# Editing a nanobody against a HEPN domain protein

A tyrosine sat in a loop of the target, with two aromatic rings and an aspartate from the starting nanobody gathered around it. The target was a HEPN domain-containing protein from Sulfolobaceae, or possibly one domain of it.

Target sequence: MSGNRVRLLKKRALRFLDEAKRDLNEGYYDIGAFHVEQALQLYVKAVIFELFGKEYEGHGIRELISYLSKLLKENAYEDLAKKINELIAEYRQQLIAIEDAYIDSRYESIEYESEDLKPLIEVTEIIVKFLEEVVKIVKLG

Starting nanobody: EVQLVESGGGLVQTGDSLRLSCAASGSISNIHFMAWFRQAPGKQRELVARVYGDGNTKYADFAKVRFTISRDTAKQTVYLQMSSLRPEDTAVYYCAVVTLPDDYWGQGTQVTVSS

Predicted structure:
């Protein structure tokens, strides 16, 4: 995947995250949660390809992030891999809820509130910011 | 191919209990959750309860007190124990098995609660 394609995927992921923030402000909590899931899935996939040239075919957010952790460990970035695993454990419930949002977007009768969406946006921002640092560290090394 | 078969529905009276079961044929890997949904006449399909691969559960508000979801991990079977049934529980109840990226649905079983 070319560097231009990676940049476009990250741009699209961050646009989904911006859309989720607007959805929170406008009361569209179910759509916002779906946008969070899309943002995080695309961003992690882009990072995996940028650093290792790999593509992951699954859709599970925790599986995707764990795959990145495995690749980091295999490439001598064990400290980064450990930190990623700690993030998965710390935010397990929010990551499950993000995975649920992918599925729940298919069923219009499932109701979301602001307290469902806001923590998902926050966790996604934390993870994206951390992955930005991961990319900087791996590219310097 | 994966097929889901619901059973246990029927006509009951207010206050009765029912146990719905749903068996999955075929092998399903990477189950995110198994769930029950329902659809009453003129209404949209709604979640009743789900059980995740690790055994954790989530319920809709109307179901939290009166309904219990469980699974038999060895048999790929999910159950819904319904107690203190009311006429507003009348619906077609659907079993679902959800993976990421796919979902699988049964054809549904009718539950009718007379006053």
């Amino acid at each position: 995947m070319s560097g231009n394609r990676v940049r476009l995927l990250k741009k699209r992921a961050l646009r989904f995250l911006d859309e989720a923030k607007r959805d929170l402000n406008e009361g569209y909590y179910d759509i916002g949660a779906f946008h969070v899931e899309q943002a995080l899935q695309l961003y992690v996939k882009a990072v995996i390809f940028e650093l290792f040239g790999k593509e992951y075919e699954g859709h599970g957010i925790r599986e995707l992030i764990s795959y990145l952790s495995k690749l980091l460990k295999e490439n001598a970035y064990e400290d980064l891999a450990k930190k990623i695993n700690e993030l998965i454990a710390e935010y397990r419930q929010q990551l499950i809820a993000i995975e649920d949002a992918y599925i729940d977007s298919r069923y219009e009768s499932i109701e979301y509130e602001s307290e469902d969406l806001k923590p998902l946006i926050e966790v996604t921002e934390i993870i994206v910011k951390f992955l930005e640092e991961v990319v900087k560290i791996v590219k310097l090394g | 191919e994966v097929q889901l078969v619901e059973s246990g529905g029927g006509l009951v009276q207010t206050g009765d209990s029912l146990r719905l079961s749903c068996a999955a044929s075929g092998s399903i890997s990477n189950i995110h959750f198994m769930a029950w949904f329902r659809q009453a006449p003129g209404k949209q399909r709604e979640l009743v309860a789900r059980v995740y691969g690790d055994g954790n559960t989530k319920y809709a508000d109307f179901a939290k007190v009166r309904f219990t979801i469980s699974r038999d991990t060895a048999k790929q079977t999910v159950y819904l124990q319904m107690s203190s049934l009311r006429p507003e529980d009348t619906a077609v109840y659907y079993c679902a098995v959800v993976t990421l990226p796919d979902d699988y649905w049964g054809q549904g079983t009718q539950v009718t609660v007379s006053s």

Every structure here, and every verdict on binding, came from computation rather than measurement. Numbering runs sequentially along each chain, not by an antibody scheme. Each trial edited the parent sequence, the best nanobody up to that point, whose three binding loops are called CDR1, CDR2 and CDR3.

Trial 1. The edit was Val98 to Ala in CDR3, where valine rested against the target's Ile103. With alanine, the binder was predicted to hold the target more tightly, and the edit was kept. The smaller side chain still reached Ile103, so the contacts alone did not explain the gain.

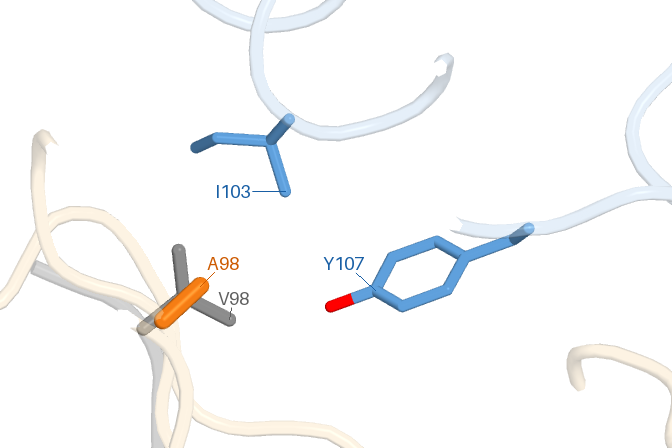
Val98 to Ala near the target's Ile103 and Tyr107, with the old side chain gray, the new one orange and target residues blue. These views use one predicted model apiece and draw its polar contacts as dashes; a bond that most other predictions lack is treated as absent in the text.

Trial 2. Phe33 to Pro in CDR1 came with Leu100 to Tyr and Pro101 to Ala in CDR3. Phe33 had touched the target's Ile103, while the CDR3 pair covered its His59, Glu99, Tyr102 and Ile103 and made a backbone hydrogen bond to its Arg106. There was reason to expect much weaker binding, and the parent sequence stayed. The variant could not be placed reliably on the target, and no single edit could be blamed.

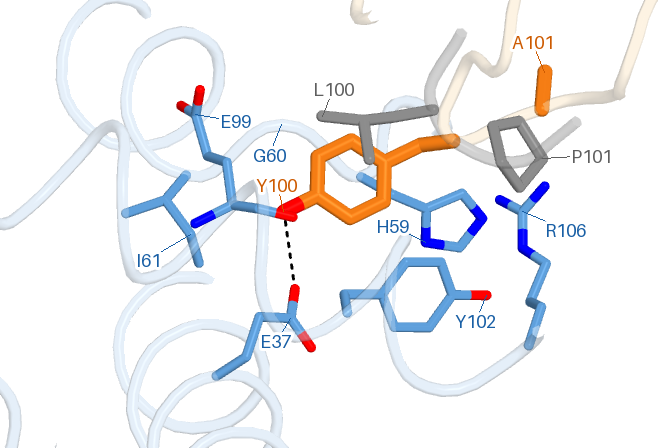
Leu100 to Tyr and Pro101 to Ala near the target's His59, Glu99, Tyr102 and Arg106.

Trial 3. Phe33 to Tyr added a hydroxyl to the ring lying against the target's Ile103. The edit weakened predicted binding and was set aside. Tyrosine made the same contact, leaving no evident cause for the loss.

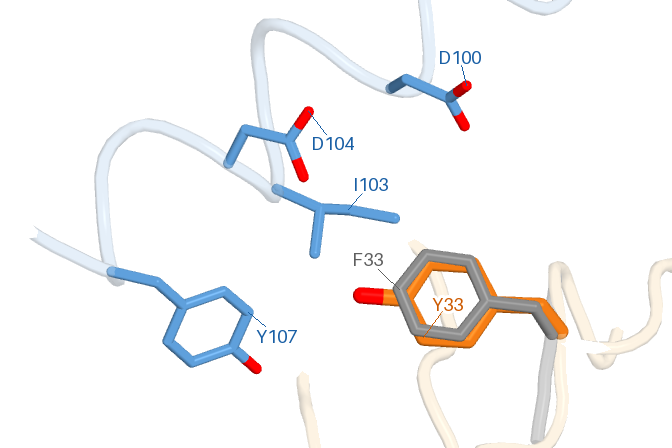
Phe33 to Tyr beside the target's Asp100, Ile103, Asp104 and Tyr107.

Trial 4. Tyr52 to Ser in CDR2 was combined with Leu100 to Phe and Pro101 to Ala. Tyr52 had leaned on the target's Ile96 and hydrogen-bonded to its Asp100, and both CDR3 residues had met its His59 and Tyr102. The sequence containing these edits bound more tightly in the model and became the parent sequence. Ser52 only grazed Asp100. Phe100 kept leucine's partners, added the target's Gly60 and made a backbone hydrogen bond to its Arg106, which Ala101 now merely brushed. Elsewhere, Phe33 reached the target's Tyr107 and Ile110, while the binder's Asp103 lost a salt bridge to Arg106. The interface may have settled into a better fit, though this trial could not apportion the credit.

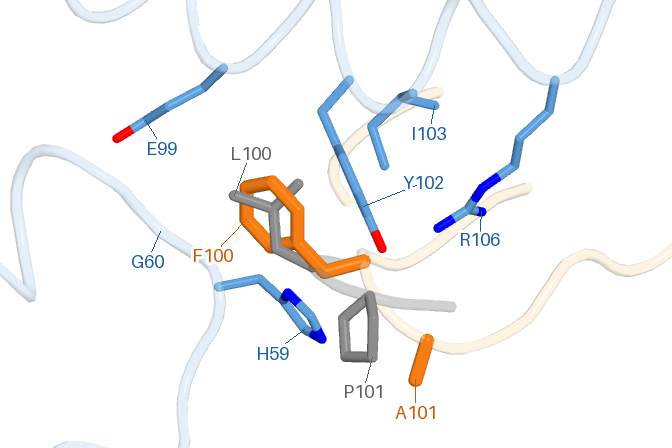
Leu100 to Phe and Pro101 to Ala among the target's His59, Gly60, Tyr102 and Arg106.

Trial 5. Phe33 to Leu accompanied two CDR2 edits, Arg50 to His and Asn56 to Ile. Phe33 had touched the target's Ile103, Tyr107 and Ile110, Arg50 had formed salt bridges with its Asp100 and Asp104, and Asn56 had skimmed its Ile96 and Asp100. With these edits, the binder was predicted to bind far less tightly, and they were dropped. No dependable complex emerged. Losing a positive charge beside two acids was a plausible cause, but the other edits may also have mattered.

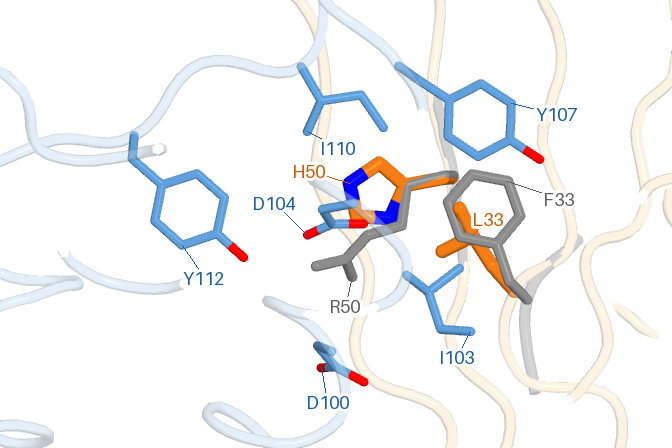
Phe33 to Leu and Arg50 to His, overlaid on the parent's pose, near the target's Asp100, Ile103, Asp104 and Tyr107.

Trial 6. Asp102 to Pro changed a CDR3 residue whose backbone hydrogen-bonded to the target's Arg106. Binding was expected to be much weaker, so aspartate stayed. Proline found no lasting contact, and the binder's Asp54 lost a salt bridge to the target's Arg62, although the binder's Asp103 regained one with Arg106. Proline lacks an amide hydrogen and restricts the backbone, either of which could have disrupted the loop's bonding.

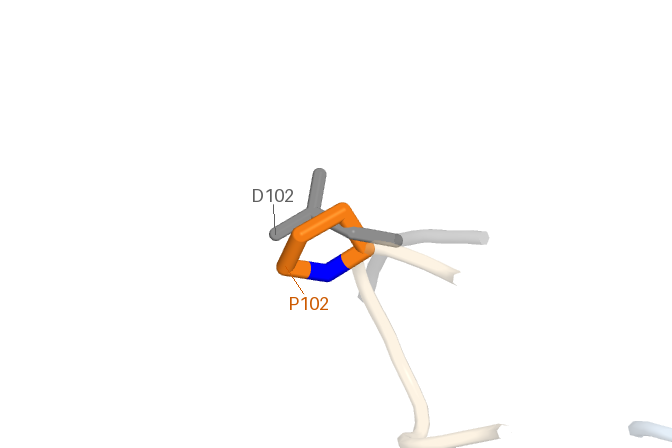
Asp102 to Pro, with no target residue close enough to be drawn.

Trial 7. Asp103 to Asn removed a charge from CDR3 at a spot in light contact with the target's Arg106 and Tyr107. The edit weakened computed binding and was discarded. Asparagine hydrogen-bonded to both residues, but the binder lost contacts with the target's Ser109 and Arg62. A negative charge near Arg106 may have been worth more than the new bonds.

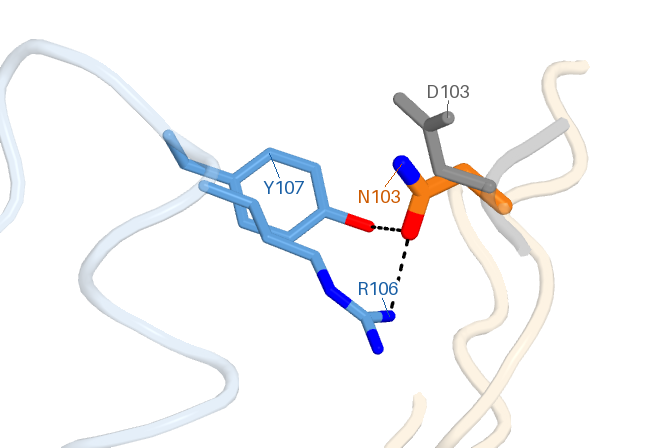
Asp103 to Asn beside the target's Arg106 and Tyr107.

Trial 8. Arg50 to Phe replaced the CDR2 side chain bridging the target's Asp100 and Asp104. The sequence containing it bound far more loosely in the prediction and was not kept. It had no convincing placement on the target, probably because a nonpolar ring offered the two carboxylates neither charge nor hydrogen bonds.

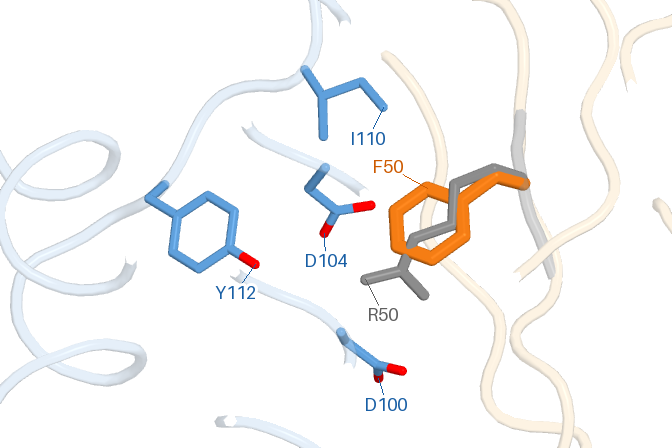
Arg50 to Phe, overlaid on the parent's pose, near the target's Asp100, Asp104, Ile110 and Tyr112.

Trial 9. Phe33 to Tyr came up again, now with the ring touching the target's Tyr107 and Ile110 as well as Ile103. With this edit, the modelled binder appeared to bind more tightly, and it became the parent sequence. Tyr33 stayed against Ile103 and Tyr107 and hydrogen-bonded to the target's Asp104, while the binder's Asn56 gained a bond to the target's Asp100. The Asp104 bond had been absent in trial 3, suggesting that the edits of trial 4 had brought a partner within the hydroxyl's reach.

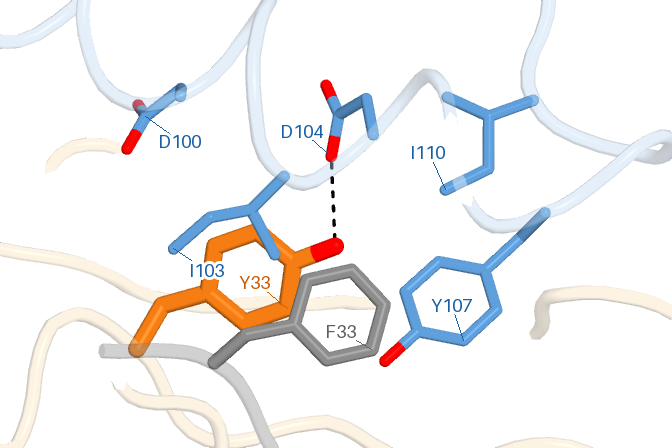
Phe33 to Tyr among the target's Ile103, Asp104, Tyr107 and Ile110.

Trial 10. Asp54 to Ser altered a CDR2 residue that lay against the target's Ile96 and formed a salt bridge with its Arg92. There was reason to expect far weaker binding, and the edit was rejected. Serine kept only the Ile96 contact, pointing to the lost charge pair as the likely cause.

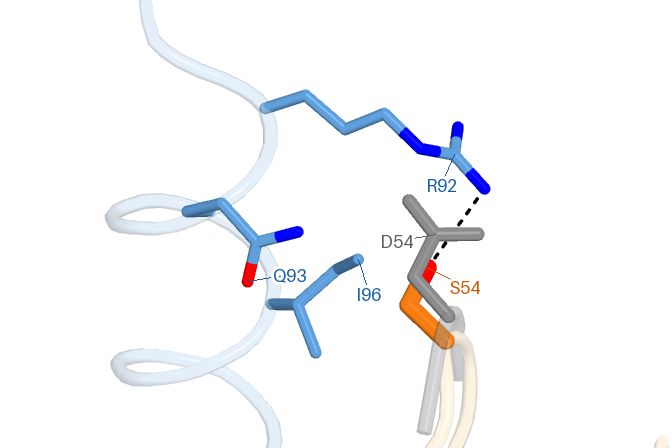
Asp54 to Ser near the target's Arg92, Gln93 and Ile96.

Trial 11. Tyr33 to Ala, Ser52 to Gln and Phe100 to Ile changed all three loops. Tyr33 had engaged the target's Ile103, Asp104 and Tyr107, Ser52 had by now hydrogen-bonded to its Asp100, and Phe100 had covered the patch around its His59. The edits sharply weakened predicted binding and were dropped. The bound arrangement was uncertain. Removing two rings probably cost packing, though glutamine's effect could not be separated out.

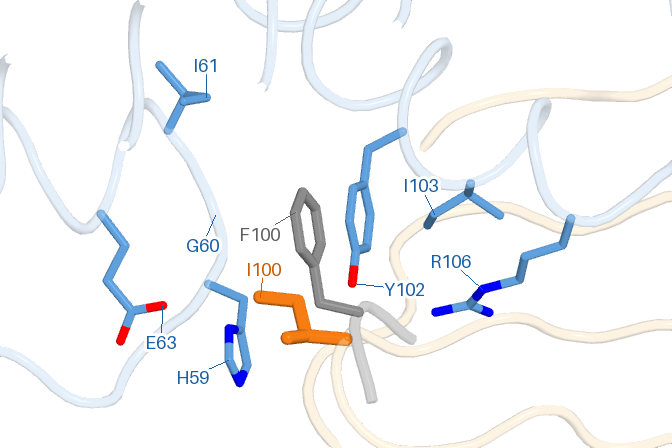
Phe100 to Ile, overlaid on the parent's pose, near the target's His59, Gly60, Tyr102 and Arg106.

Trial 12. Asp102 to Thr revisited the CDR3 position with a backbone bond to the target's Arg106. The sequence containing threonine had about the same computed affinity, and the parent sequence was retained. The bond survived, which, set beside the proline result, suggested that the backbone mattered more here than the charge.

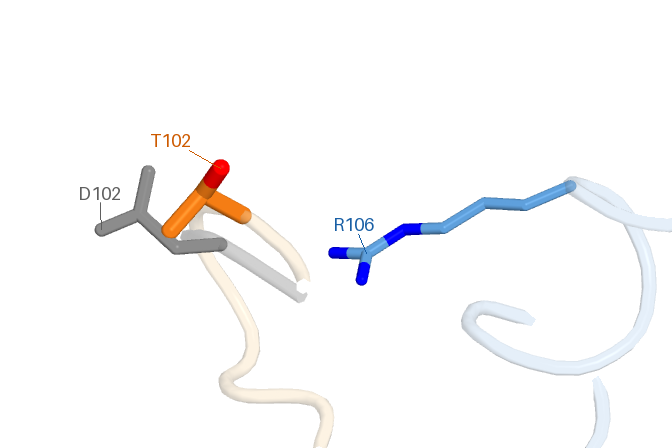
Asp102 to Thr beside the target's Arg106.

Trial 13. Arg50 to Tyr was joined by Thr99 to Ser and Phe100 to Met. Arg50 had paired with the target's Asp100 and Asp104, both CDR3 residues had made backbone bonds to its Arg106, and Phe100 had rested on its His59, Gly60, Glu99 and Tyr102. With these edits, the binder was predicted to hold on far less tightly, and none was kept. No trustworthy pose was found, as with the other variants lacking Arg50, although the CDR3 edits may have contributed.

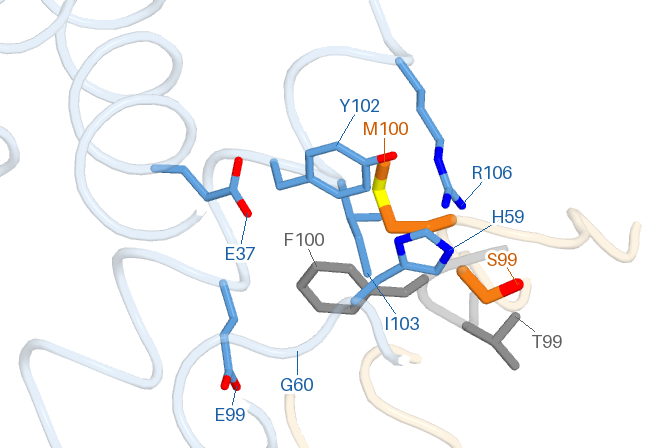
Phe100 to Met and Thr99 to Ser, overlaid on the parent's pose, near the target's His59, Tyr102, Ile103 and Arg106.

Trial 14. His32 to Asn replaced a CDR1 ring that touched the target's Glu99 and Ile103 and hydrogen-bonded to both the backbone and side chain of its Asp100. Much weaker binding was expected, so histidine stayed. The variant could not be positioned with confidence. Asparagine can form hydrogen bonds too, but was perhaps too short to supply both bonds and the packing.

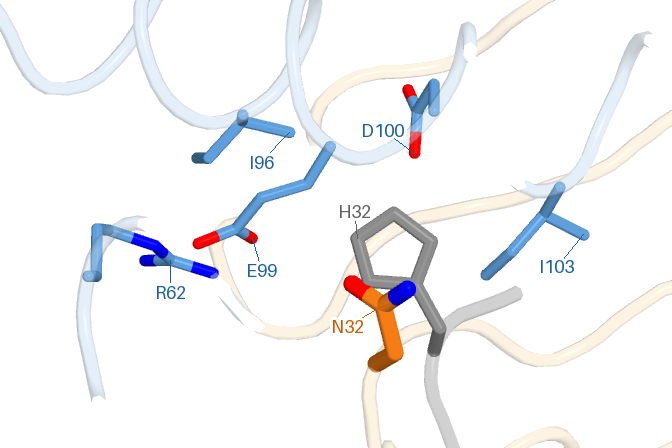
His32 to Asn near the target's Glu99, Asp100 and Ile103.

Trial 15. Ser52 to Tyr restored the starting residue where serine hydrogen-bonded to the target's Asp100. The edit greatly weakened modelled binding and was discarded. Tyrosine also bonded to Asp100 and reached the target's Ile96, but the binder's Asp54 lost Ile96 and its Asn56 lost the bond to Asp100. Framework contacts shifted too. The bulky ring may have displaced its CDR2 neighbours.

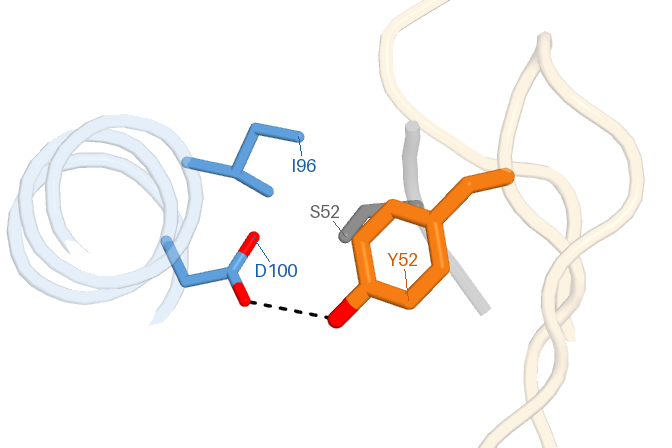
Ser52 to Tyr beside the target's Ile96 and Asp100.

The best design was the parent sequence from trial 9, predicted to bind far better than the start and modelled with a confident interface. It carried Phe33 to Tyr, Tyr52 to Ser, Val98 to Ala, Leu100 to Phe and Pro101 to Ala.

Final sequence: EVQLVESGGGLVQTGDSLRLSCAASGSISNIHYMAWFRQAPGKQRELVARVSGDGNTKYADFAKVRFTISRDTAKQTVYLQMSSLRPEDTAVYYCAVATFADDYWGQGTQVTVSS

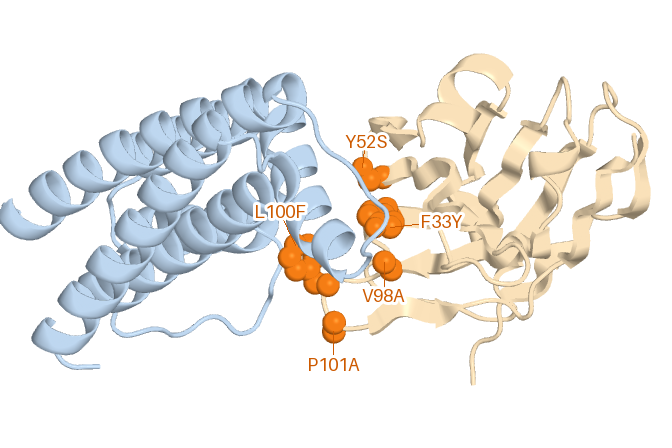
The final complex, with the target pale blue, the binder pale orange and side chains that differ from the start as orange spheres.

The predictions favored a binder that surrounded the target's Asp100 and Asp104 with positive charge and hydrogen bonds: arginine at 50, histidine at 32, a small serine at 52, and tyrosine at 33 provided it could reach Asp104. They also favored an acid at binder position 54, facing the target's Arg92.

In CDR3, they favored a small alanine at 98, aspartate at 103 and a backbone free to bond with the target's Arg106. The binder's Phe100 covered the patch around the target's His59, though it was never tested alone, and framework residues Phe37 and Trp105 lay against the target's Tyr107. The changes to avoid, by these predictions, were removing the charges at binder positions 50, 54 or 103, shortening His32 to asparagine, putting a bulky ring at 52 and placing proline at 102.